Designing a minibinder against a PTS subunit IIB

A phenylalanine stands out from one helix of our target, an aromatic landmark among small residues and a few charged ones. The target is subunit IIB of a PTS sugar transporter from Bacillota, and the binder is a helical miniprotein of 64 residues. Nothing here is measured: every structure and outcome is a computed prediction.

The target sequence: MAIVGVRIDDRLIHGQVCGYWIPQYKVERILIVDNEVCNDEARKTALKFGCPQSCKLSIFDSTKAADKLIRKIDEGIRVMLLAQGPKPFLELVQKGYHLDEICIGNMSTRQGAKQIKKTVYVTEEDKKDFLELSKLGVKLYLQEKPTDGKEDLVNLL

The starting binder: GKTLKEALRELGRNPNAKDEDLVEAAEAEGYTDLVKFARVILKMPELSRKDKKKALKIYFRMVR

In silico complex, binder last:
Amino acid sequence: MAIVGVRIDDRLIHGQVCGYWIPQYKVERILIVDNEVCNDEARKTALKFGCPQSCKLSIFDSTKAADKLIRKIDEGIRVMLLAQGPKPFLELVQKGYHLDEICIGNMSTRQGAKQIKKTVYVTEEDKKDFLELSKLGVKLYLQEKPTDGKEDLVNLL
Amino acid sequence: GKTLKEALRELGRNPNAKDEDLVEAAEAEGYTDLVKFARVILKMPELSRKDKKKALKIYFRMVR
């Protein structure tokens, strides 16, 4: 078993995930943690179609995801955790699931968002969640492509 | 022919909108991945027209 990646990307499954990260880490299952998408049939349908055939897709709210991950139901497969922002991952940690680090790839502009990098915009709520994750010992780094260097997120907040 | 934007708008508003208008518009504008998705999702009876439109817009954003 391995959680081979933990990534924030606001489009969830898109070209960079499919083209770079899934192949790089030989991902066998993507677990999307999102309290809204899990109940949105249109979004789930699009995500299922965008997910490569070689890769299984699970979409859970943070409560169900925490339960599944703590019980280690993904033993023996390579899993990537994926969320649109920091809140779902903060909830996992608060529910007792340990995360060592989170890769921030893409967070598009939204109302009230401030640009901190070319592809990363954060709201005040995002900033609060990121700082809480850091306080809980989670390393936060920016990396758009696997070949890019890792850059500390907290220093830019 | 209709643009992709017009065809998507029609899908949400007009219950008689033709599936082929949307597929043809996406094809004419060169969005091959969207065409593949459209041919599948437009025939799914379990999704409302509003949900089909939403899914098409989401998928388009995913593949661009």
């Amino acid at each position: 078993m391995a959680i081979v990646g933990v990534r924030i990307d606001d489009r969830l499954i898109h070209g960079q995930v499919c083209g770079y990260w899934i192949p790089q880490y030989k991902v066998e299952r993507i677990l999307i943690v999102d309290n809204e998408v899990c109940n949105d049939e249109a979004r789930k349908t699009a995500l299922k179609f965008g997910c490569p055939q070689s890769c299984k897709l699970s979409i859970f709210d943070s409560t169900k995801a925490a339960d599944k991950l703590i019980r280690k139901i993904d033993e023996g497969i390579r899993v990537m955790l994926l969320a649109q922002g920091p809140k779902p991952f903060l909830e996992l940690v608060q529910k007792g699931y340990h995360l060592d680090e989170i890769c921030i790839g893409n967070m598009s502009t939204r109302q009230g968002a401030k640009q901190i990098k070319k592809t990363v915009y954060v709201t005040e709520e995002d900033k609060k969640d990121f700082l809480e994750l850091s306080k809980l010992g989670v390393k936060l780094y920016l990396q758009e492509k696997p070949t890019d260097g890792k850059e500390d997120l907290v220093n830019l907040l | 022919g209709k643009t992709l934007k017009e065809a998507l708008r029609e899908l949400g508003r007009n219950p008689n909108a033709k599936d082929e208008d949307l597929v043809e518009a996406a094809e004419a504008e060169g969005y091959t991945d969207l065409v593949k998705f459209a041919r599948v999702i437009l025939k799914m009876p379990e999704l409302s027209r509003k949900d089909k439109k939403k899914a098409l817009k989401i998928y388009f954003r995913m593949v661009r």

The phenylalanine is the target's F49, which shares its helix with A42, R43, T45 and A46, while R11, I13 and D40 lie in loops. The binder meets this site mainly with its third and fourth helices. Each step makes one change to the baseline, the best design so far.

1. The binder's F37, in helix 3, rests against the target's T45, A46 and F49. Does F37Y strengthen binding? No, predicted binding gets weaker. The tyrosine keeps F49 and hydrogen-bonds to the target's Q53, but leaves T45 and A46. Elsewhere, the binder's I41 reaches F49 and its L47 and A55 reach T45, while its R61 loses a backbone hydrogen bond with the target's R11. Accommodating the hydroxyl may shift the fit more than the new bond is worth.

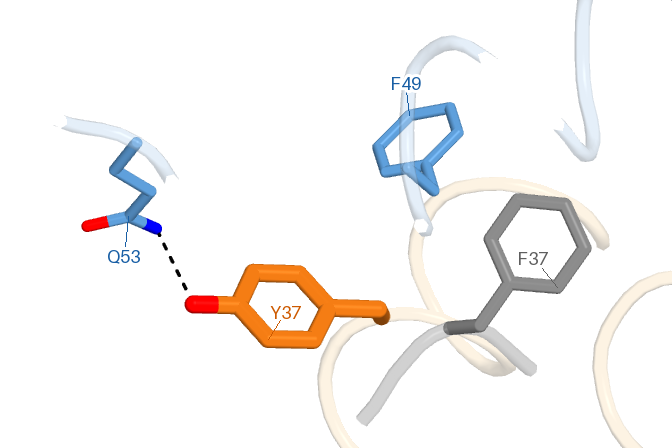
F37Y near the target's F49 and Q53, with the old binder laid onto the new pose, the old side chain gray, the new one orange and target residues blue. In every panel, a dashed line is a polar contact in that particular model; the discussion ignores those that don't recur across predictions.

2. In helix 4, the binder's K54 forms a salt bridge with the target's D40 and touches A42. Would K54Y be a step backward? Yes, modelled binding worsens. The tyrosine lies against both residues and hydrogen-bonds to D40, but a neutral hydroxyl is probably a poorer partner for that carboxylate than a positive charge.

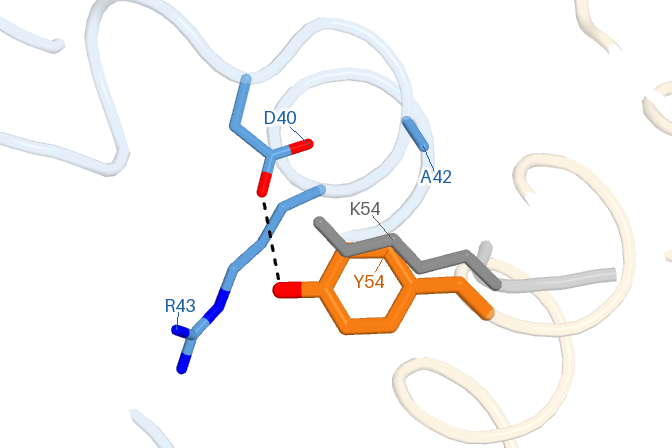
K54Y with the target's D40, A42 and R43.

3. The binder's A55, also in helix 4, sits against the target's A42. Is A55M enhancing, neutral or detrimental for affinity? Strongly detrimental, by prediction. The binder can no longer be placed reliably, so there are no new contacts to read. Two facing alanines let helices approach closely, and methionine likely needs more room than they leave.

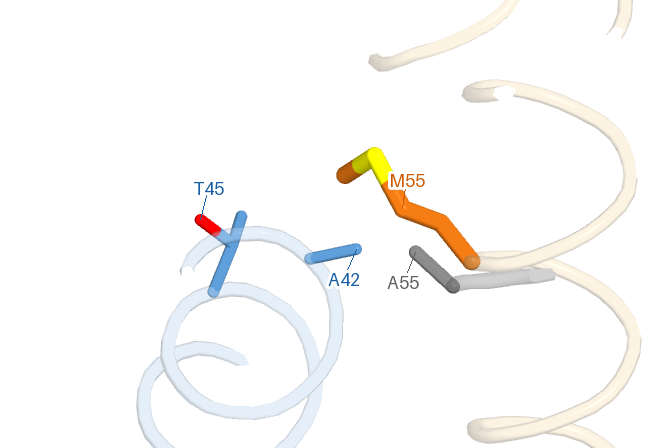
A55M with the target's A42 and T45.

4. The binder's I58 lies against the target's R43 and A46. Does I58P tighten the interaction? No, computed binding is far weaker, and the position of the binder becomes uncertain. Proline lacks the backbone NH that a helix needs, so it may distort helix 4 as well as removing the isoleucine's packing surface.

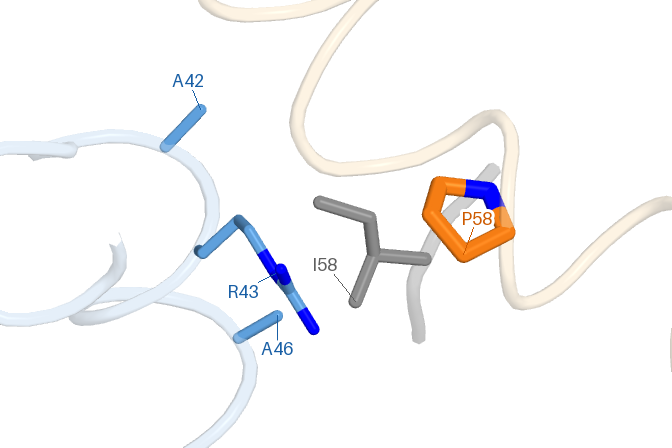
I58P laid onto the earlier design's pose, with the target's A42, R43 and A46.

5. Next along helix 4, the binder's Y59 touches the target's A46 and F49. Would Y59W set the design back? Yes, binding is predicted to worsen. Tryptophan keeps F49 but loses A46, and the binder's F37 comes away from the target's T45. The larger ring system may fit less neatly beside its neighbours.

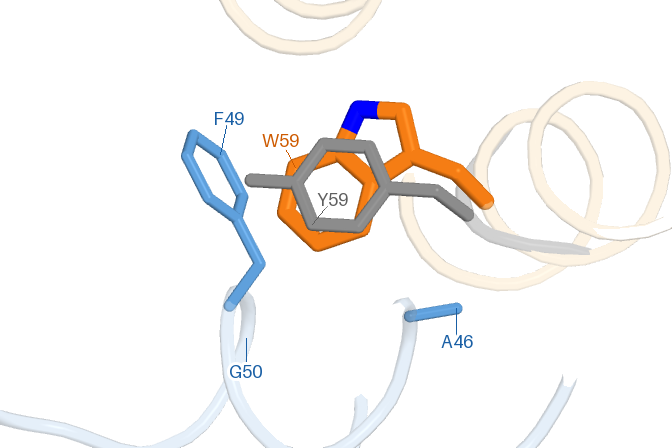
Y59W with the target's A46, F49 and G50.

6. Near the end of helix 4, the binder's M62 reaches the target's I13, A46 and L47. How should we classify M62I: enhancing, neutral or detrimental? Detrimental to predicted affinity. Isoleucine holds on to the target's I13 and L47 but not A46, while the binder's Y59 picks up the target's G50. A shorter side chain, branched near the backbone, may adapt less well here than flexible methionine.

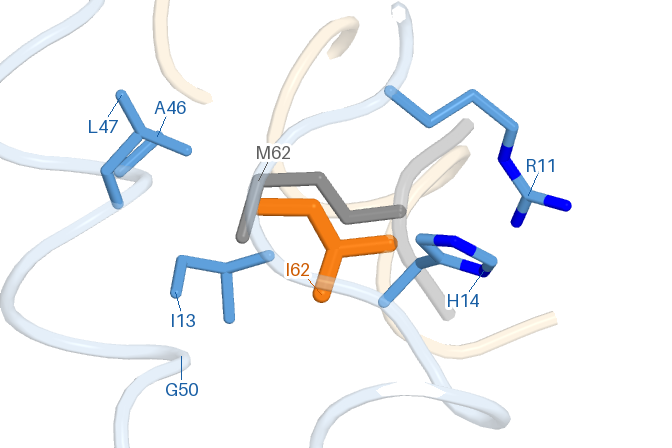
M62I with the target's R11, I13, H14, A46, L47 and G50.

7. Does M62H, replacing that same methionine beside the target's I13, A46 and L47, strengthen binding? No, binding is expected to be much weaker. No dependable arrangement of the complex emerges, so contacts cannot explain the result. One possibility is that a rigid ring cannot settle where a slender chain does.

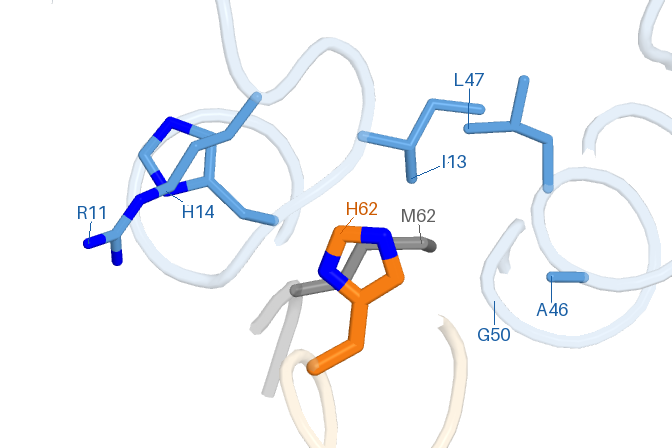
M62H with the target's R11, I13, H14, A46, L47 and G50.

8. The binder's D51, early in helix 4, touches the target's A42. Would D51F be a step backward? Yes, modelled binding worsens sharply, leaving no trustworthy docking. A bulky ring may crowd the approach to A42. Aspartate also often stabilizes the start of a helix, so the damage could be partly within the binder.

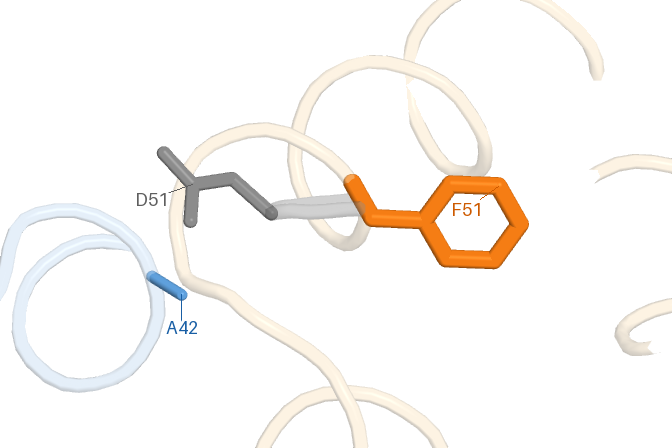
D51F laid onto the earlier design's pose, with the target's A42.

9. Back at the binder's K54, which pairs with the target's D40 and touches A42, is K54E enhancing, neutral or detrimental? Detrimental to computed affinity. Glutamate keeps A42 but loses the salt bridge, and the binder's M44 slips off the target's T45. Putting a negative charge near D40 probably replaces attraction with repulsion.

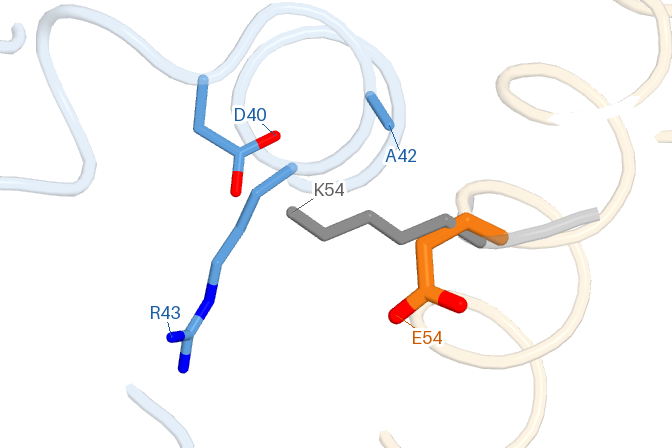
K54E with the target's D40, A42 and R43.

10. The binder's M44, in the loop between helices 3 and 4, leans on the target's T45. Does M44S strengthen binding? No, predicted binding stays about the same. Serine makes no lasting contact with the target, which suggests that the methionine's contact contributes little. The starting design remains the baseline.

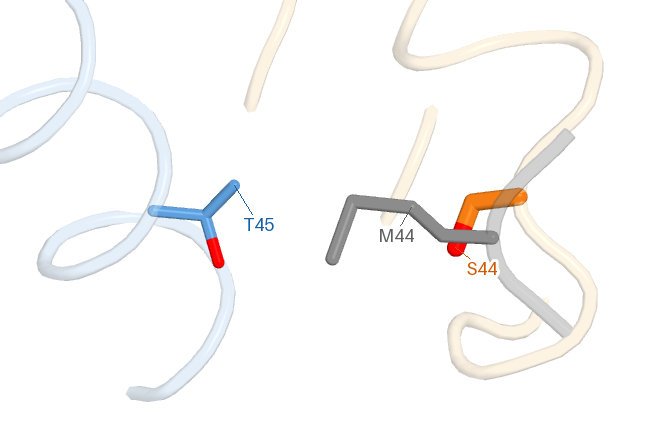
M44S with the target's T45.

11. Would M62T, at the binder methionine that spans the target's I13, A46 and L47, move the design backward? Yes, expected binding worsens greatly, and the model cannot settle on where the binder sits. Threonine is branched like isoleucine and smaller still, so it may simply lack the reach.

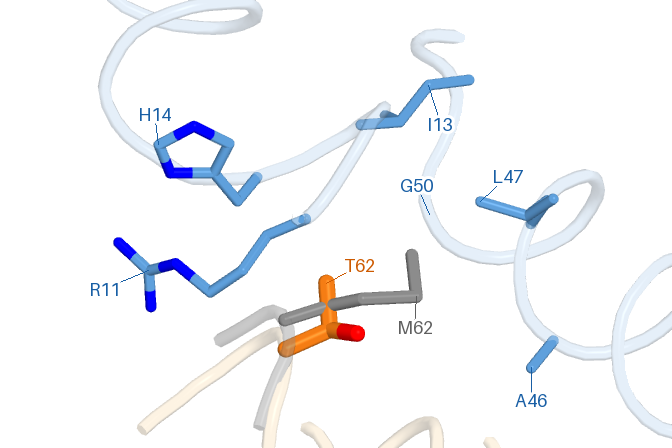
M62T with the target's R11, I13, H14, A46, L47 and G50.

12. The binder's I41, in helix 3, only grazes the target's T45. Is I41L enhancing, neutral or detrimental? Enhancing, according to the prediction, and I41L joins the baseline. Leucine also just brushes T45, but the binder's L47 now rests on that threonine, while its Y59 loses the target's A46. These contacts do not clearly explain the gain. Leucine generally suits helices better than isoleucine and may help the binder's own packing.

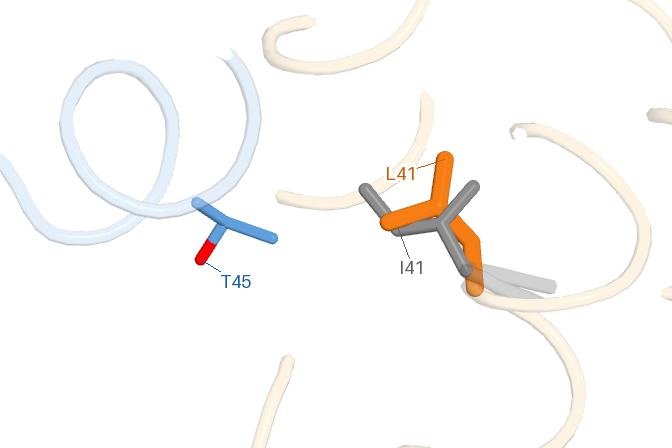
I41L with the target's T45.

13. In this baseline, the binder's loop residue L47 sits against the target's T45. Does L47M strengthen binding? No, modelled binding is essentially unchanged, so leucine stays. Methionine makes the same contact, suggesting that either nonpolar chain can cover the threonine.

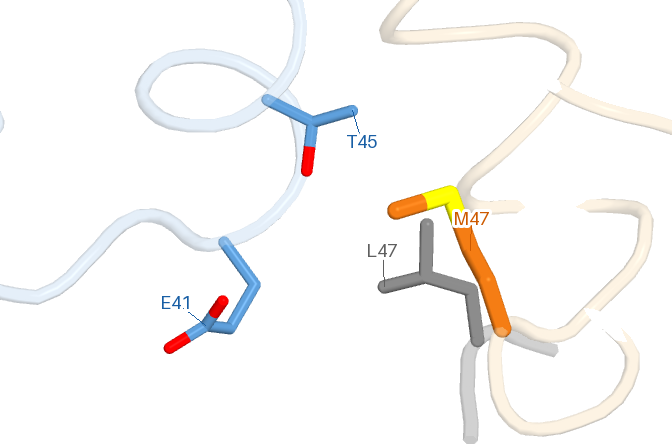
The binder's L47M with the target's E41 and T45.

14. The binder's K54 still bridges to the target's D40 and touches A42. Would K54Y be a step backward with I41L in place? Yes, predicted binding worsens here too. Tyrosine hydrogen-bonds to D40 and lies against A42 and R43. As in step 2, the added contact does not seem to repay the lost charge pair.

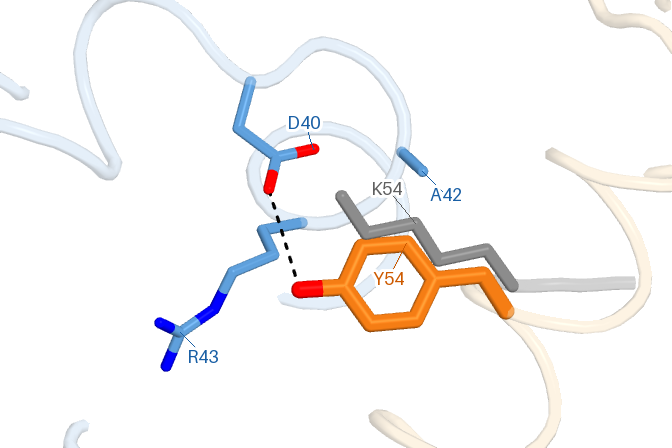
K54Y in the design carrying I41L, with the target's D40, A42 and R43.

15. The binder's M62 still makes nonpolar contacts with the target's I13, A46 and L47. Is M62E enhancing, neutral or detrimental? Enhancing for computed affinity, and M62E is carried forward alongside I41L. Glutamate gives up those contacts for a salt bridge with the target's R43 and a backbone hydrogen bond with its R11. The binder's V63 now covers A46. The binder's R61 loses its packing and hydrogen bond with R11, but also no longer sits close to the like charge of R43. Glutamate probably works because it is flexible and unbranched near the backbone, like methionine, while adding a charge that complements this arginine-bearing edge.

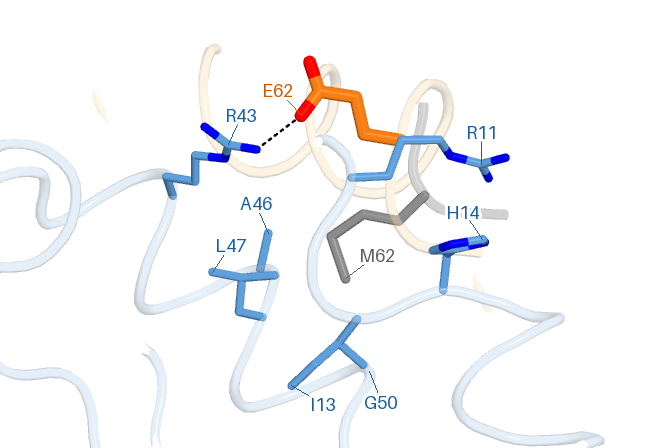
M62E with the target's R11, I13, H14, R43, A46, L47 and G50.

16. The binder's I58 now lies across the target's A42, R43 and A46. Does I58V strengthen binding? No, predicted binding gets far weaker, and isoleucine stays. Valine keeps R43 and A46 but no longer reaches A42. That is a large cost for one carbon, suggesting a closely fitted spot, though the lost contact may not be the whole explanation.

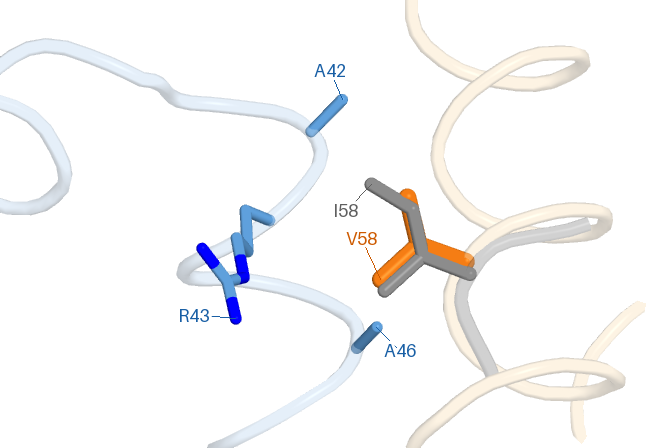
I58V with the target's A42, R43 and A46.

The best design is the starting binder with I41L+M62E. It is predicted to bind far better than the start, and its interface is modelled with confidence.

The final binder: GKTLKEALRELGRNPNAKDEDLVEAAEAEGYTDLVKFARVLLKMPELSRKDKKKALKIYFREVR

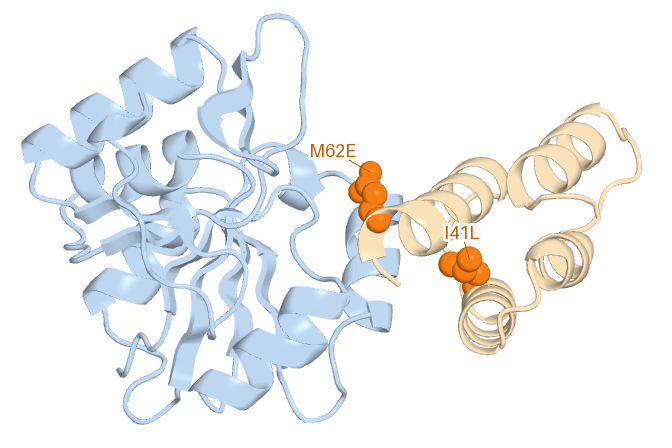
The final complex, with the target pale blue, the binder pale orange and the side chains changed by I41L+M62E as orange spheres.

So what does this target want? The predictions favor a close nonpolar fit along its helix from A42 to F49. The binder's I58 spans A42, R43 and A46, and its small A55 faces A42. Its F37, V40 and Y59 gather around F49, with V63 over A46. Leucine is preferred to isoleucine at binder position 41, perhaps for indirect reasons. The loop is more forgiving, accepting serine at binder position 44 and methionine at 47.

Around that core, the predictions favor complementary charges on flexible side chains: lysine at binder position 54 for the target's D40, and glutamate at 62 for the target's R43. They argue against bulk at binder positions 51 and 55, larger aromatics at 37 and 59, proline or valine at 58, tyrosine or glutamate at 54, and isoleucine, threonine or histidine at 62.